The starting design is a 93-residue minibinder that rests its third and fourth helices, and the loop joining them, against a PPOX class F420-dependent oxidoreductase from an unclassified Streptomyces. Every structure and binding outcome described here is a computational prediction, not a measurement.

Target sequence, possibly a single domain of the enzyme: MAAGRRHRRARTVFLGGGPFDRRNFATVATLNRDGGPQTSVVWIAREGDTVLFSTTAGRQKARNLARDPRVSLTVFDTANPYRSVDIRGTVELLDDPERSLPRTLSQKYLGEDPPAEPEEVLRLIVRVTPRKVTGFSV

Starting binder sequence: DKAEKFLSLFKKISSSEEDIKRALEIAKKLLKALEELKNAKSPEAKERAKKAVEDYLSQLLQIVVKYIGQIENEEFDDFLIGLINDSKRLMAS

Predicted starting complex, target first:
């Protein structure tokens, strides 16, 4: 009960619009075919209890997640980068033919629409369902 | 050397001349603060260096965050993640 409450409170503060919902980014770890990690950085947005980021279908992280949906995120507070939340979860990959998530993210972080991308660029929404949330609690 | 690598990689994801110059200036200060933290001999020098690292890393990340989400660059991501991890390790020492 106590551990579940602590995880729920940390997750709620993170996902409920506290300091970590602003213009923070995440490092993402996915699993290569050989089991080794592949890491990258992404912009994030919240959708209810899930975390979204955008990537293109040809990128290694997208191929990794299509094969193995396990993911680890660390979300940093850019104003205080020693405060962070670790999220382990699973991924659902969704097509984004209208490129709605890049537009949402660019508006969040820059206040403007993203540059046009070539038609062959296939955008995906990566939806992370958190399974375990640890780290800094506000 | 690390500052030159930062510059070369950040130019791949940003075309803002102003932000590139500002981020390079901050990156140089961060790298110097990290070296001072690594070499600090007294609690007072360590604490000053920790405050400088915290401040410069925050300033750097507030610029960099504007660019990381549109142009995916694995070399820049690896460099940035390494710098964050090095900073955390030295801050904990």
């Amino acid at each position: 009960m106590a551990a579940g409450r602590r995880h729920r409170r940390a997750r709620t503060v993170f996902l409920g619009g506290g300091p970590f919902d602003r213009r923070n980014f995440a490092t993402v770890a996915t699993l290569n075919r050989d089991g080794g990690p592949q890491t990258s950085v992404v912009w994030i947005a919240r959708e209810g209890d899930t975390v979204l980021f955008s990537t293109t279908a040809g990128r290694q992280k997208a191929r990794n997640l299509a094969r193995d949906p396990r993911v680890s995120l660390t979300v940093f507070d850019t104003a205080n980068p020693y405060r962070s939340v670790d999220i382990r979860g699973t991924v659902e990959l969704l097509d984004d033919p209208e490129r709605s998530l890049p537009r949402t993210l660019s508006q969040k972080y820059l206040g403007e629409d993203p540059p046009a991308e070539p038609e062959e660029v296939l955008r995906l929404i990566v939806r992370v369902t958190p399974r375990k949330v640890t780290g800094f609690s506000v | 050397d690390k500052a030159e690598k930062f510059l070369s990689l950040f130019k791949k994801i940003s075309s803002s001349e102003e932000d590139i110059k500002r981020a390079l200036e901050i990156a140089k200060k961060l790298l110097k603060a990290l070296e001072e933290l690594k070499n600090a001999k007294s609690p007072e020098a360590k604490e000053r260096a920790k405050k400088a690292v915290e401040d410069y890393l925050s300033q750097l990340l507030q610029i960099v965050v504007k660019y990381i989400g549109q142009i995916e660059n694995e070399e820049f991501d690896d460099f940035l993640i390494g710098l964050i991890n090095d900073s955390k390790r030295l801050m904990a020492s």

The binder's Leu61, Val65, Ile68, Leu80 and Ile84 gather around target Phe25, while its Asp77 and Ile81 lie along the target strand containing Ser40 and Val41. In the loop, binder Glu72 forms salt bridges with target Arg59 and Lys61. Elsewhere, binder Glu54, Leu57, Lys88 and Met91 surround target Tyr82. Substitutions always refer to the binder, and each variant is built on and compared with the current lead, initially this design.

Combining p.Glu54Leu and p.Gln70Met likely leaves complex formation essentially unaffected. Leu54, in helix 3, extends its packing from target Tyr82 to Asn80 and Pro81. Met70, in the loop, gives up a hydrogen bond to target Ser106 but stays on Trp43, reaches Pro102 and Pro114, and bonds through its backbone to Arg123. Binder Leu57 meanwhile loses target Tyr82, and binder Gln62 loses target Thr78. Gains and losses may cancel, and the lead is unchanged.

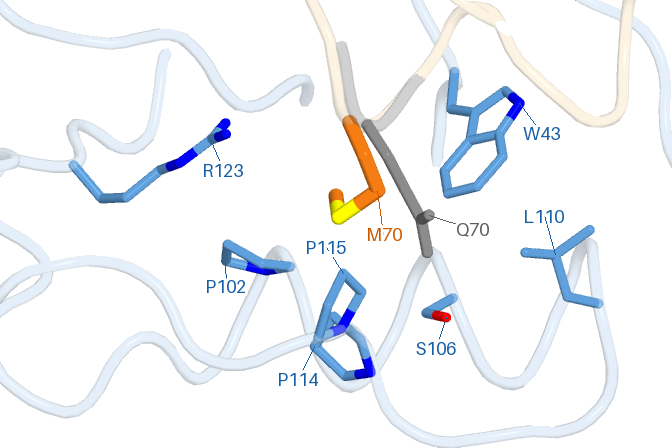
Position 70 in p.Gln70Met near target Trp43, Ser106 and Arg123, with the old side chain gray, the new one orange and target residues blue. In every panel, a dashed line is a polar contact in that particular model; a bond that most other predictions lack is treated as absent in the text.

The helix 3 substitutions p.Glu54Asp, p.Ser58Ala and p.Gln62Met severely compromise predicted affinity and are discarded. No reliable binding arrangement emerges, so any explanation rests on the former contacts. Alanine lacks the hydroxyl with which Ser58 can bond to the backbone of target Thr78 and Ala79. Aspartate shortens the reach toward target Tyr82, and methionine removes a polar group beside target Thr78.

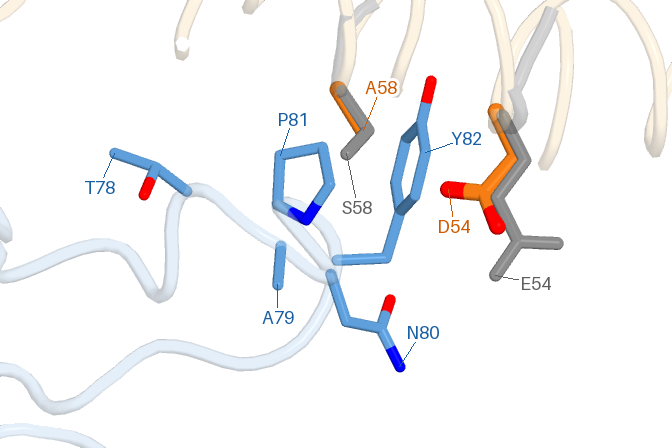
The p.Ser58Ala and p.Glu54Asp sites, overlaid on the lead's pose, beside target Thr78 through Tyr82.

With p.Glu72Gly and p.Ile81Leu, engagement with the target likely fades sharply. The complex cannot be modelled with confidence, and the starting design remains the lead. Glycine removes the carboxylate that pairs with target Arg59 and Lys61 and hydrogen bonds to Thr55 and Thr56. Leucine keeps position 81 of helix 4 hydrophobic, but its different branching may fit less well against target Thr27, Thr39, Ser40 and Val41.

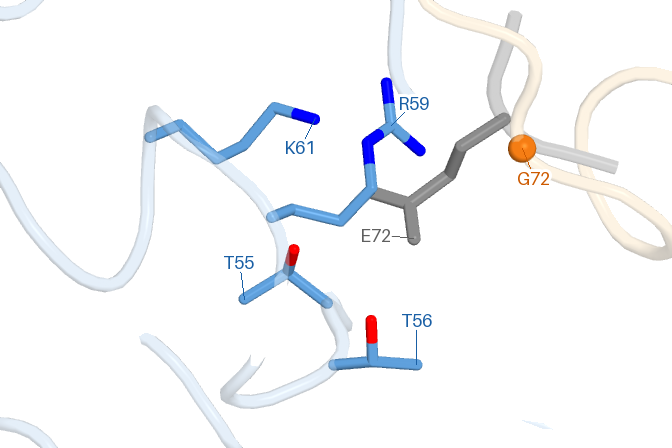
The p.Glu72Gly site with target Thr55, Thr56, Arg59 and Lys61.

The predicted effect of p.Leu61Val, p.Glu72Ser and p.Ile81Arg on binding is a large reduction. The binder finds no dependable placement, and the variant is dropped. Valine offers less bulk to target Phe25, Thr78 and Pro81, serine cannot form the loop's salt bridges, and arginine puts a charge where isoleucine packs against the target strand. Any of these could be responsible.

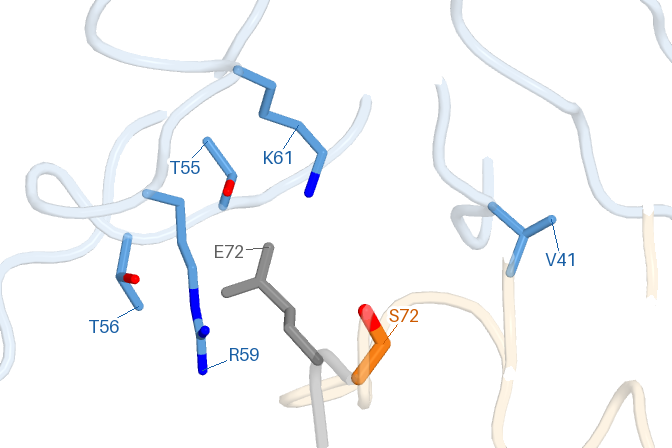
The p.Glu72Ser site, superimposed on the lead's pose, near target Thr55, Arg59 and Lys61.

Together, p.Leu57Glu and p.Leu80Lys likely disfavor complex formation strongly, leaving no credible pose and the lead unchanged. In the lead, Leu57 covers target Pro81 and Tyr82, and Leu80 touches target Phe25. Charged replacements would have to shed water to sit against these rings, which plausibly explains the loss.

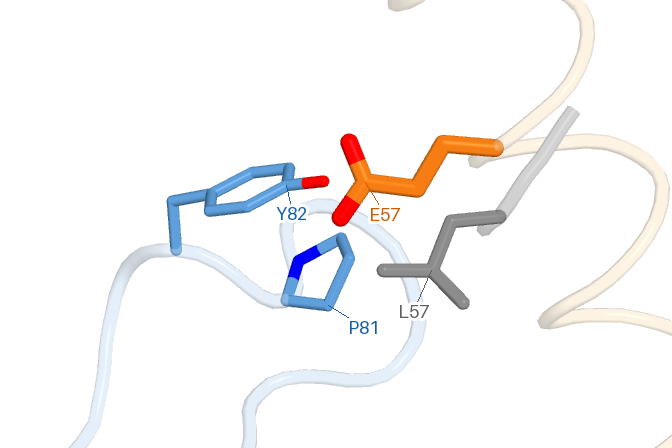
The p.Leu57Glu site, overlaid on the lead's pose, with target Pro81 and Tyr82.

Introducing p.Glu54Gln, p.Lys66Arg and p.Lys88Arg boosts predicted affinity, and this variant becomes the current lead. Gln54 stays on target Tyr82 and adds a hydrogen bond to Asn80. Arg66, late in helix 3, rests on target Leu110 as lysine did. In helix 4, Arg88 keeps the packing on target Phe76 and Tyr82 and gains hydrogen bonds to Ser84 and the Pro81 backbone, as suits a guanidinium group that donates in several directions. The new bonds may outweigh the contacts lost between binder Leu57 and target Tyr82 and between binder Gln62 and target Thr78, though no single substitution can be credited.

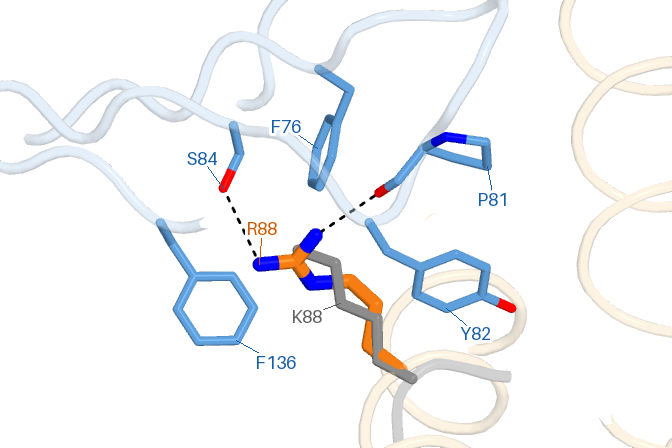
The p.Lys88Arg site among target Phe76, Pro81, Tyr82 and Ser84.

On adding p.Gln70Arg and p.Met91Tyr, engagement likely intensifies, and both are carried forward. Arg70 retains target Trp43 and extends to Leu110, while Tyr91, near the end of helix 4, replaces methionine with a ring against target Tyr82. Binder Gln62 regains target Thr78, and the backbone of binder Ser87 bonds to target Tyr82. Broader coverage in either region could account for the gain.

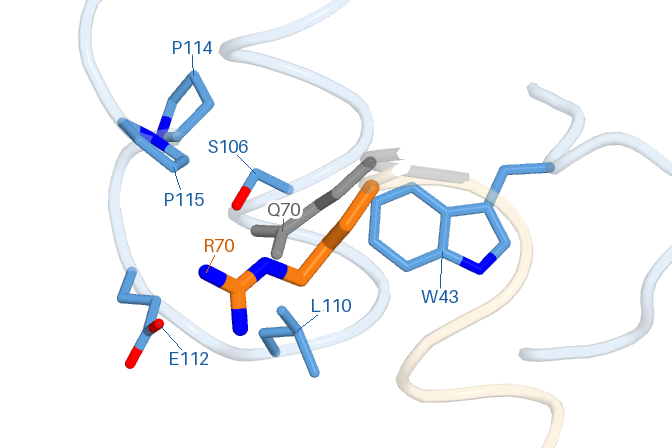
The p.Gln70Arg site near target Trp43, Leu110 and Pro115.

Judged against this lead, the computed effect of p.Tyr91His is an improvement, and it is adopted. Histidine keeps target Tyr82 and also contacts Val138. The bond from binder Ser87 disappears, while binder Tyr67 settles on target Leu110. Because the substitution is made alone, the benefit belongs to it, perhaps because the smaller ring fits better beside both target side chains.

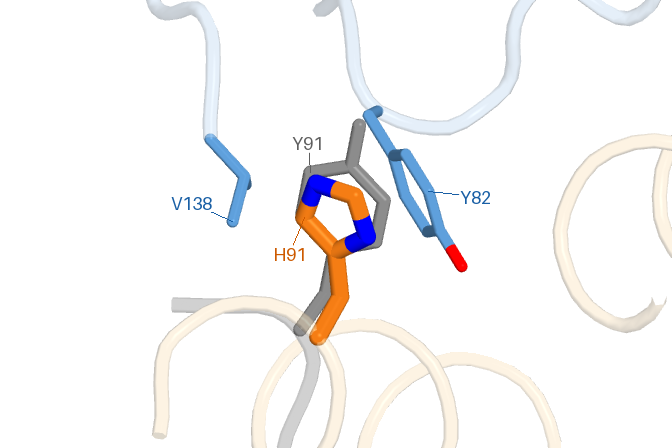
The p.Tyr91His site with target Tyr82 and Val138.

The set p.Lys50Met, p.Gln54Met and p.Glu72Arg likely disfavors complex formation by a wide margin and is rejected. In helix 3, Met50 gains a backbone hydrogen bond to target Tyr82, which lysine only grazed, but Met54 loses the bond to target Asn80. Arg72 touches target Ser40 and places a positive charge near Arg59 and Lys61, replacing salt bridges with probable repulsion. Consistent with a disturbed loop, binder Ile68 leaves target Val42 and Trp43, and binder Tyr67 leaves target Leu110.

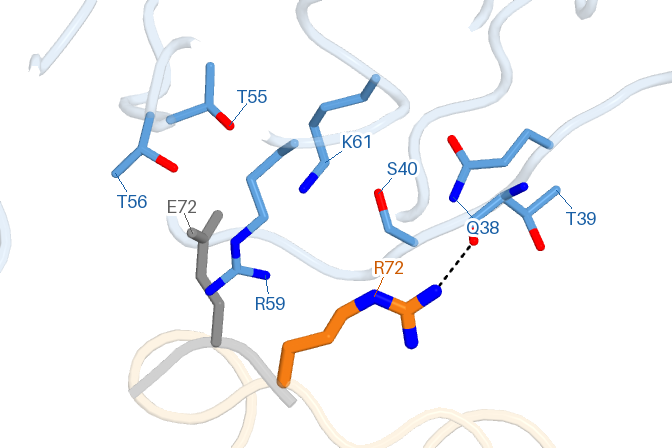
The p.Glu72Arg site near target Ser40, Thr55, Arg59 and Lys61.

On its own, p.Asp77Phe compromises predicted affinity and is not kept. Asp77, in helix 4, packs on target Ser40 and Val41 and hydrogen bonds to the Val41 backbone. Phenylalanine contacts Thr27 and Val41 but cannot make that bond, and binder Tyr67 and Ile68 again lose contacts. This part of the strand appears to need a polar partner more than added hydrophobic surface.

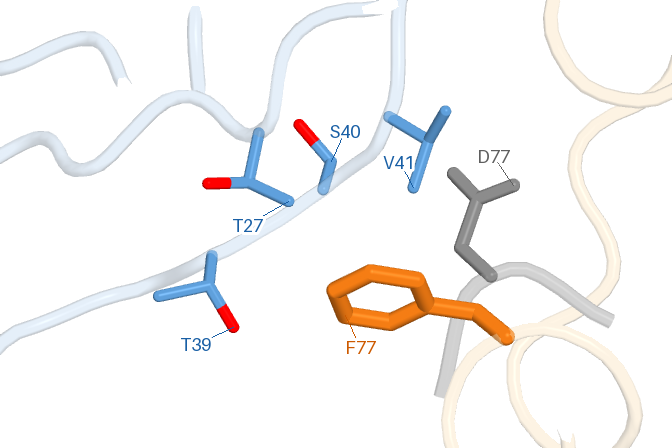
The p.Asp77Phe site with target Thr27, Thr39, Ser40 and Val41.

Engagement likely fades steeply with p.Leu57Met, p.Arg66Gly and p.Glu72Leu, for which no trustworthy complex is obtained. Methionine is a mild change against target Pro81, but glycine removes the side chain on target Leu110 and may loosen helix 3. Leucine leaves target Arg59 and Lys61 without their acidic partner. The lead stands.

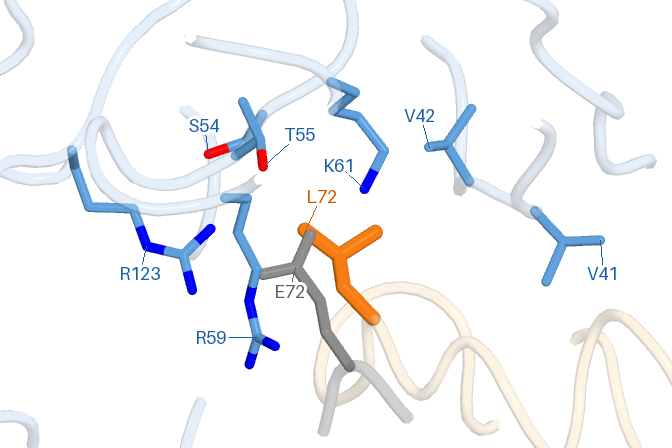
The p.Glu72Leu site, placed on the lead's pose, near target Thr55, Arg59 and Lys61.

For p.Leu57Glu with p.Arg66Gln, the expected effect on binding is a large reduction, with the pose unresolved and neither change retained. Glutamine has less reach than arginine toward target Leu110, and glutamate again brings charge to target Pro81. Its presence in an earlier unfavorable pair casts suspicion on Glu57 without isolating it.

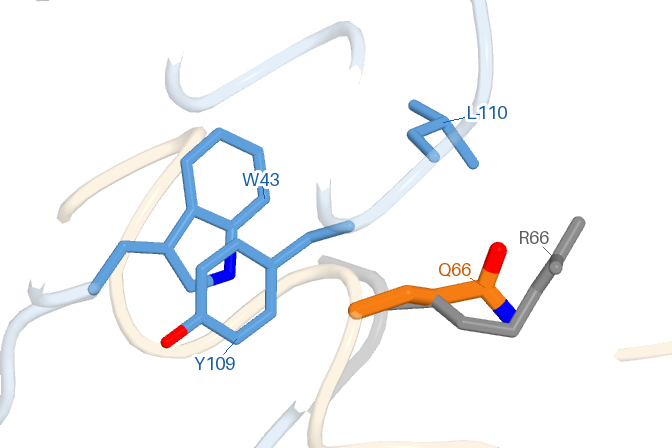
The p.Arg66Gln site, overlaid on the lead's pose, with target Trp43, Tyr109 and Leu110.

The single substitution p.Arg88Asp likely disfavors complex formation strongly and is set aside, as the binder no longer docks convincingly. In the lead, Arg88 packs on target Phe76, Tyr82 and Val138 and hydrogen bonds to Ser84 and the backbones of Pro81 and Tyr82. Aspartate is probably too short for this packing, and it cannot donate to backbone carbonyls.

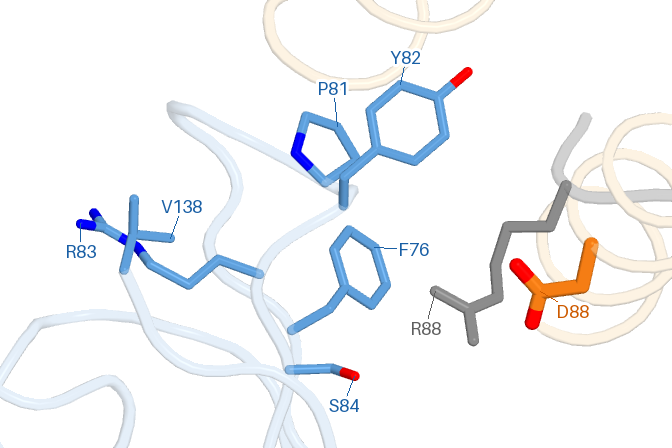
The p.Arg88Asp site among target Phe76, Pro81, Tyr82, Ser84 and Val138.

The substitution p.Arg66Met largely spares predicted affinity, and the lead keeps its arginine. Where arginine rests on target Leu110, methionine only brushes Arg23, Trp43, Tyr109 and Leu110. Neither positive charge nor close packing therefore seems essential at this position.

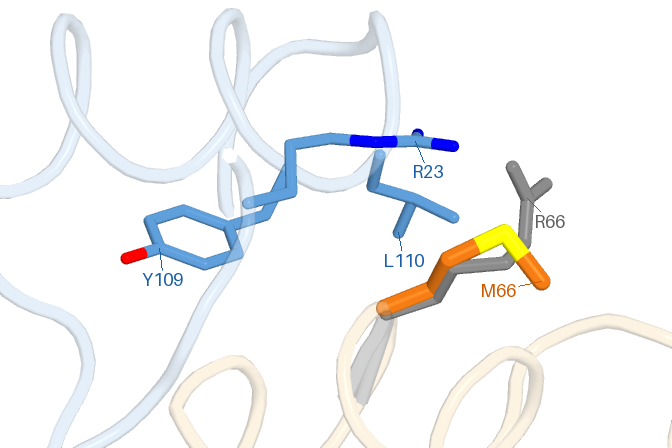
The p.Arg66Met site with target Arg23, Tyr109 and Leu110.

With the loop substitutions p.Gly69Leu and p.Glu72Ser, engagement likely fades markedly. The bound arrangement is uncertain, and both are discarded. Gly69 makes only slight contact with target Trp43, so leucine might crowd that ring or restrict the loop's backbone. Serine again forfeits the salt bridges to target Arg59 and Lys61.

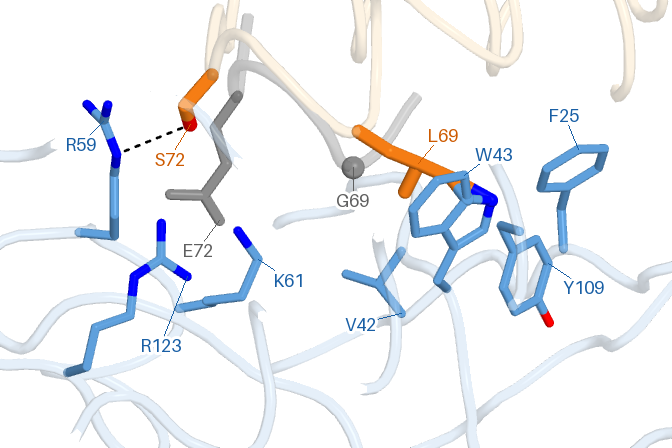
The p.Glu72Ser and p.Gly69Leu sites near target Trp43, Arg59 and Lys61.

The modelled effect of p.Tyr67Trp, p.Ile68Tyr and p.Asp77Phe on binding is a large reduction, so the lead is unchanged. Trp67, at the end of helix 3, leaves target Leu110 and finds no stable partner. Tyr68 keeps target Phe25 and Val41 but loses Val42 and Trp43. Phe77 spreads over target Thr27 and Thr39 through Val41, without the backbone bond. Binder Val65, Glu72 and Ile81 also lose contacts with target Asn24, Thr55 and Thr27, respectively, suggesting that the larger rings disturb the surrounding fit.

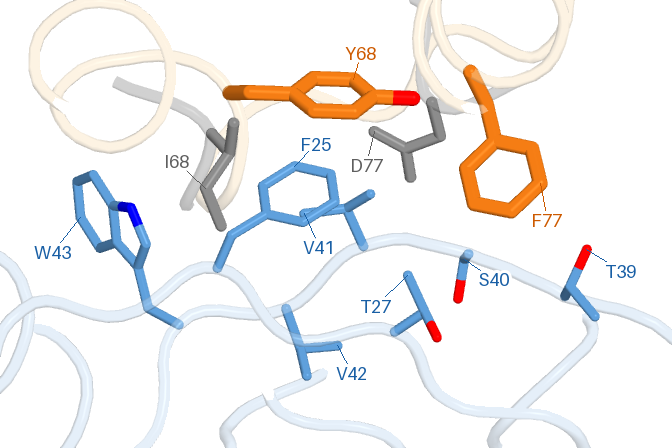
The p.Ile68Tyr and p.Asp77Phe sites beside target Phe25, Thr27 and Thr39 through Trp43.

Pairing p.Gln54Asn with p.Arg66Tyr likely disfavors complex formation considerably, and the pair is not adopted. The shorter Asn54 stays on target Tyr82 but no longer bonds to Asn80. Tyr66 adds target Tyr109 to its contact with Leu110, while binder Val65, Tyr67 and Arg70 lose target Asn24, Leu110 and Pro115, respectively. The rigid ring may displace its neighbors, although the contacts do not fully explain so large a decline.

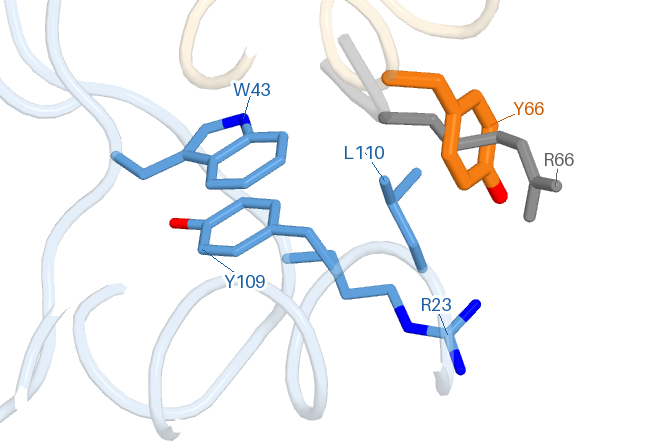
The p.Arg66Tyr site with target Arg23, Trp43, Tyr109 and Leu110.

The best design overall carries p.Glu54Gln, p.Lys66Arg, p.Gln70Arg, p.Lys88Arg and p.Met91His relative to the start. It is predicted to bind far better, with a confidently modelled interface.

Final binder sequence: DKAEKFLSLFKKISSSEEDIKRALEIAKKLLKALEELKNAKSPEAKERAKKAVQDYLSQLLQIVVRYIGRIENEEFDDFLIGLINDSRRLHAS

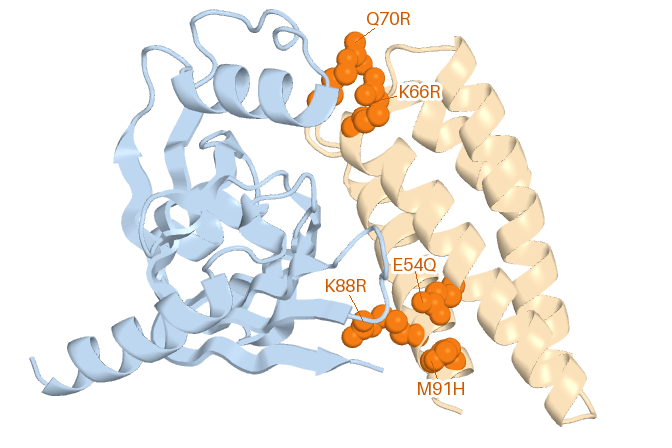
The whole final complex, with the target pale blue, the binder pale orange and side chains that differ from the start as orange spheres.

The predictions favor a binder that covers target Phe25, Pro81 and the Val41 strand with aliphatic side chains, here at positions 57, 61, 65, 68, 80, 81 and 84, and surrounds them with well-placed polar groups. The clearest preferences come from single substitutions: arginine over aspartate at 88 for packing and hydrogen bonding around target Tyr82, histidine over tyrosine at 91 beside target Val138, and aspartate over phenylalanine at 77 for the target Val41 backbone. Glutamate at 72, facing target Arg59 and Lys61, also appears important, since every variant replacing it fares far worse, although always alongside other changes. Combined substitutions likewise support Ser58 and Gln54 as hydrogen-bonding partners for the target's Thr78 to Asn80 loop, while positions 66 and 70 accommodate long, flexible arginine or methionine. The predictions weigh against charges in the hydrophobic patch, positive charge opposite target Arg59 and Lys61, shortened polar side chains, and added bulk in and around the binder's loop.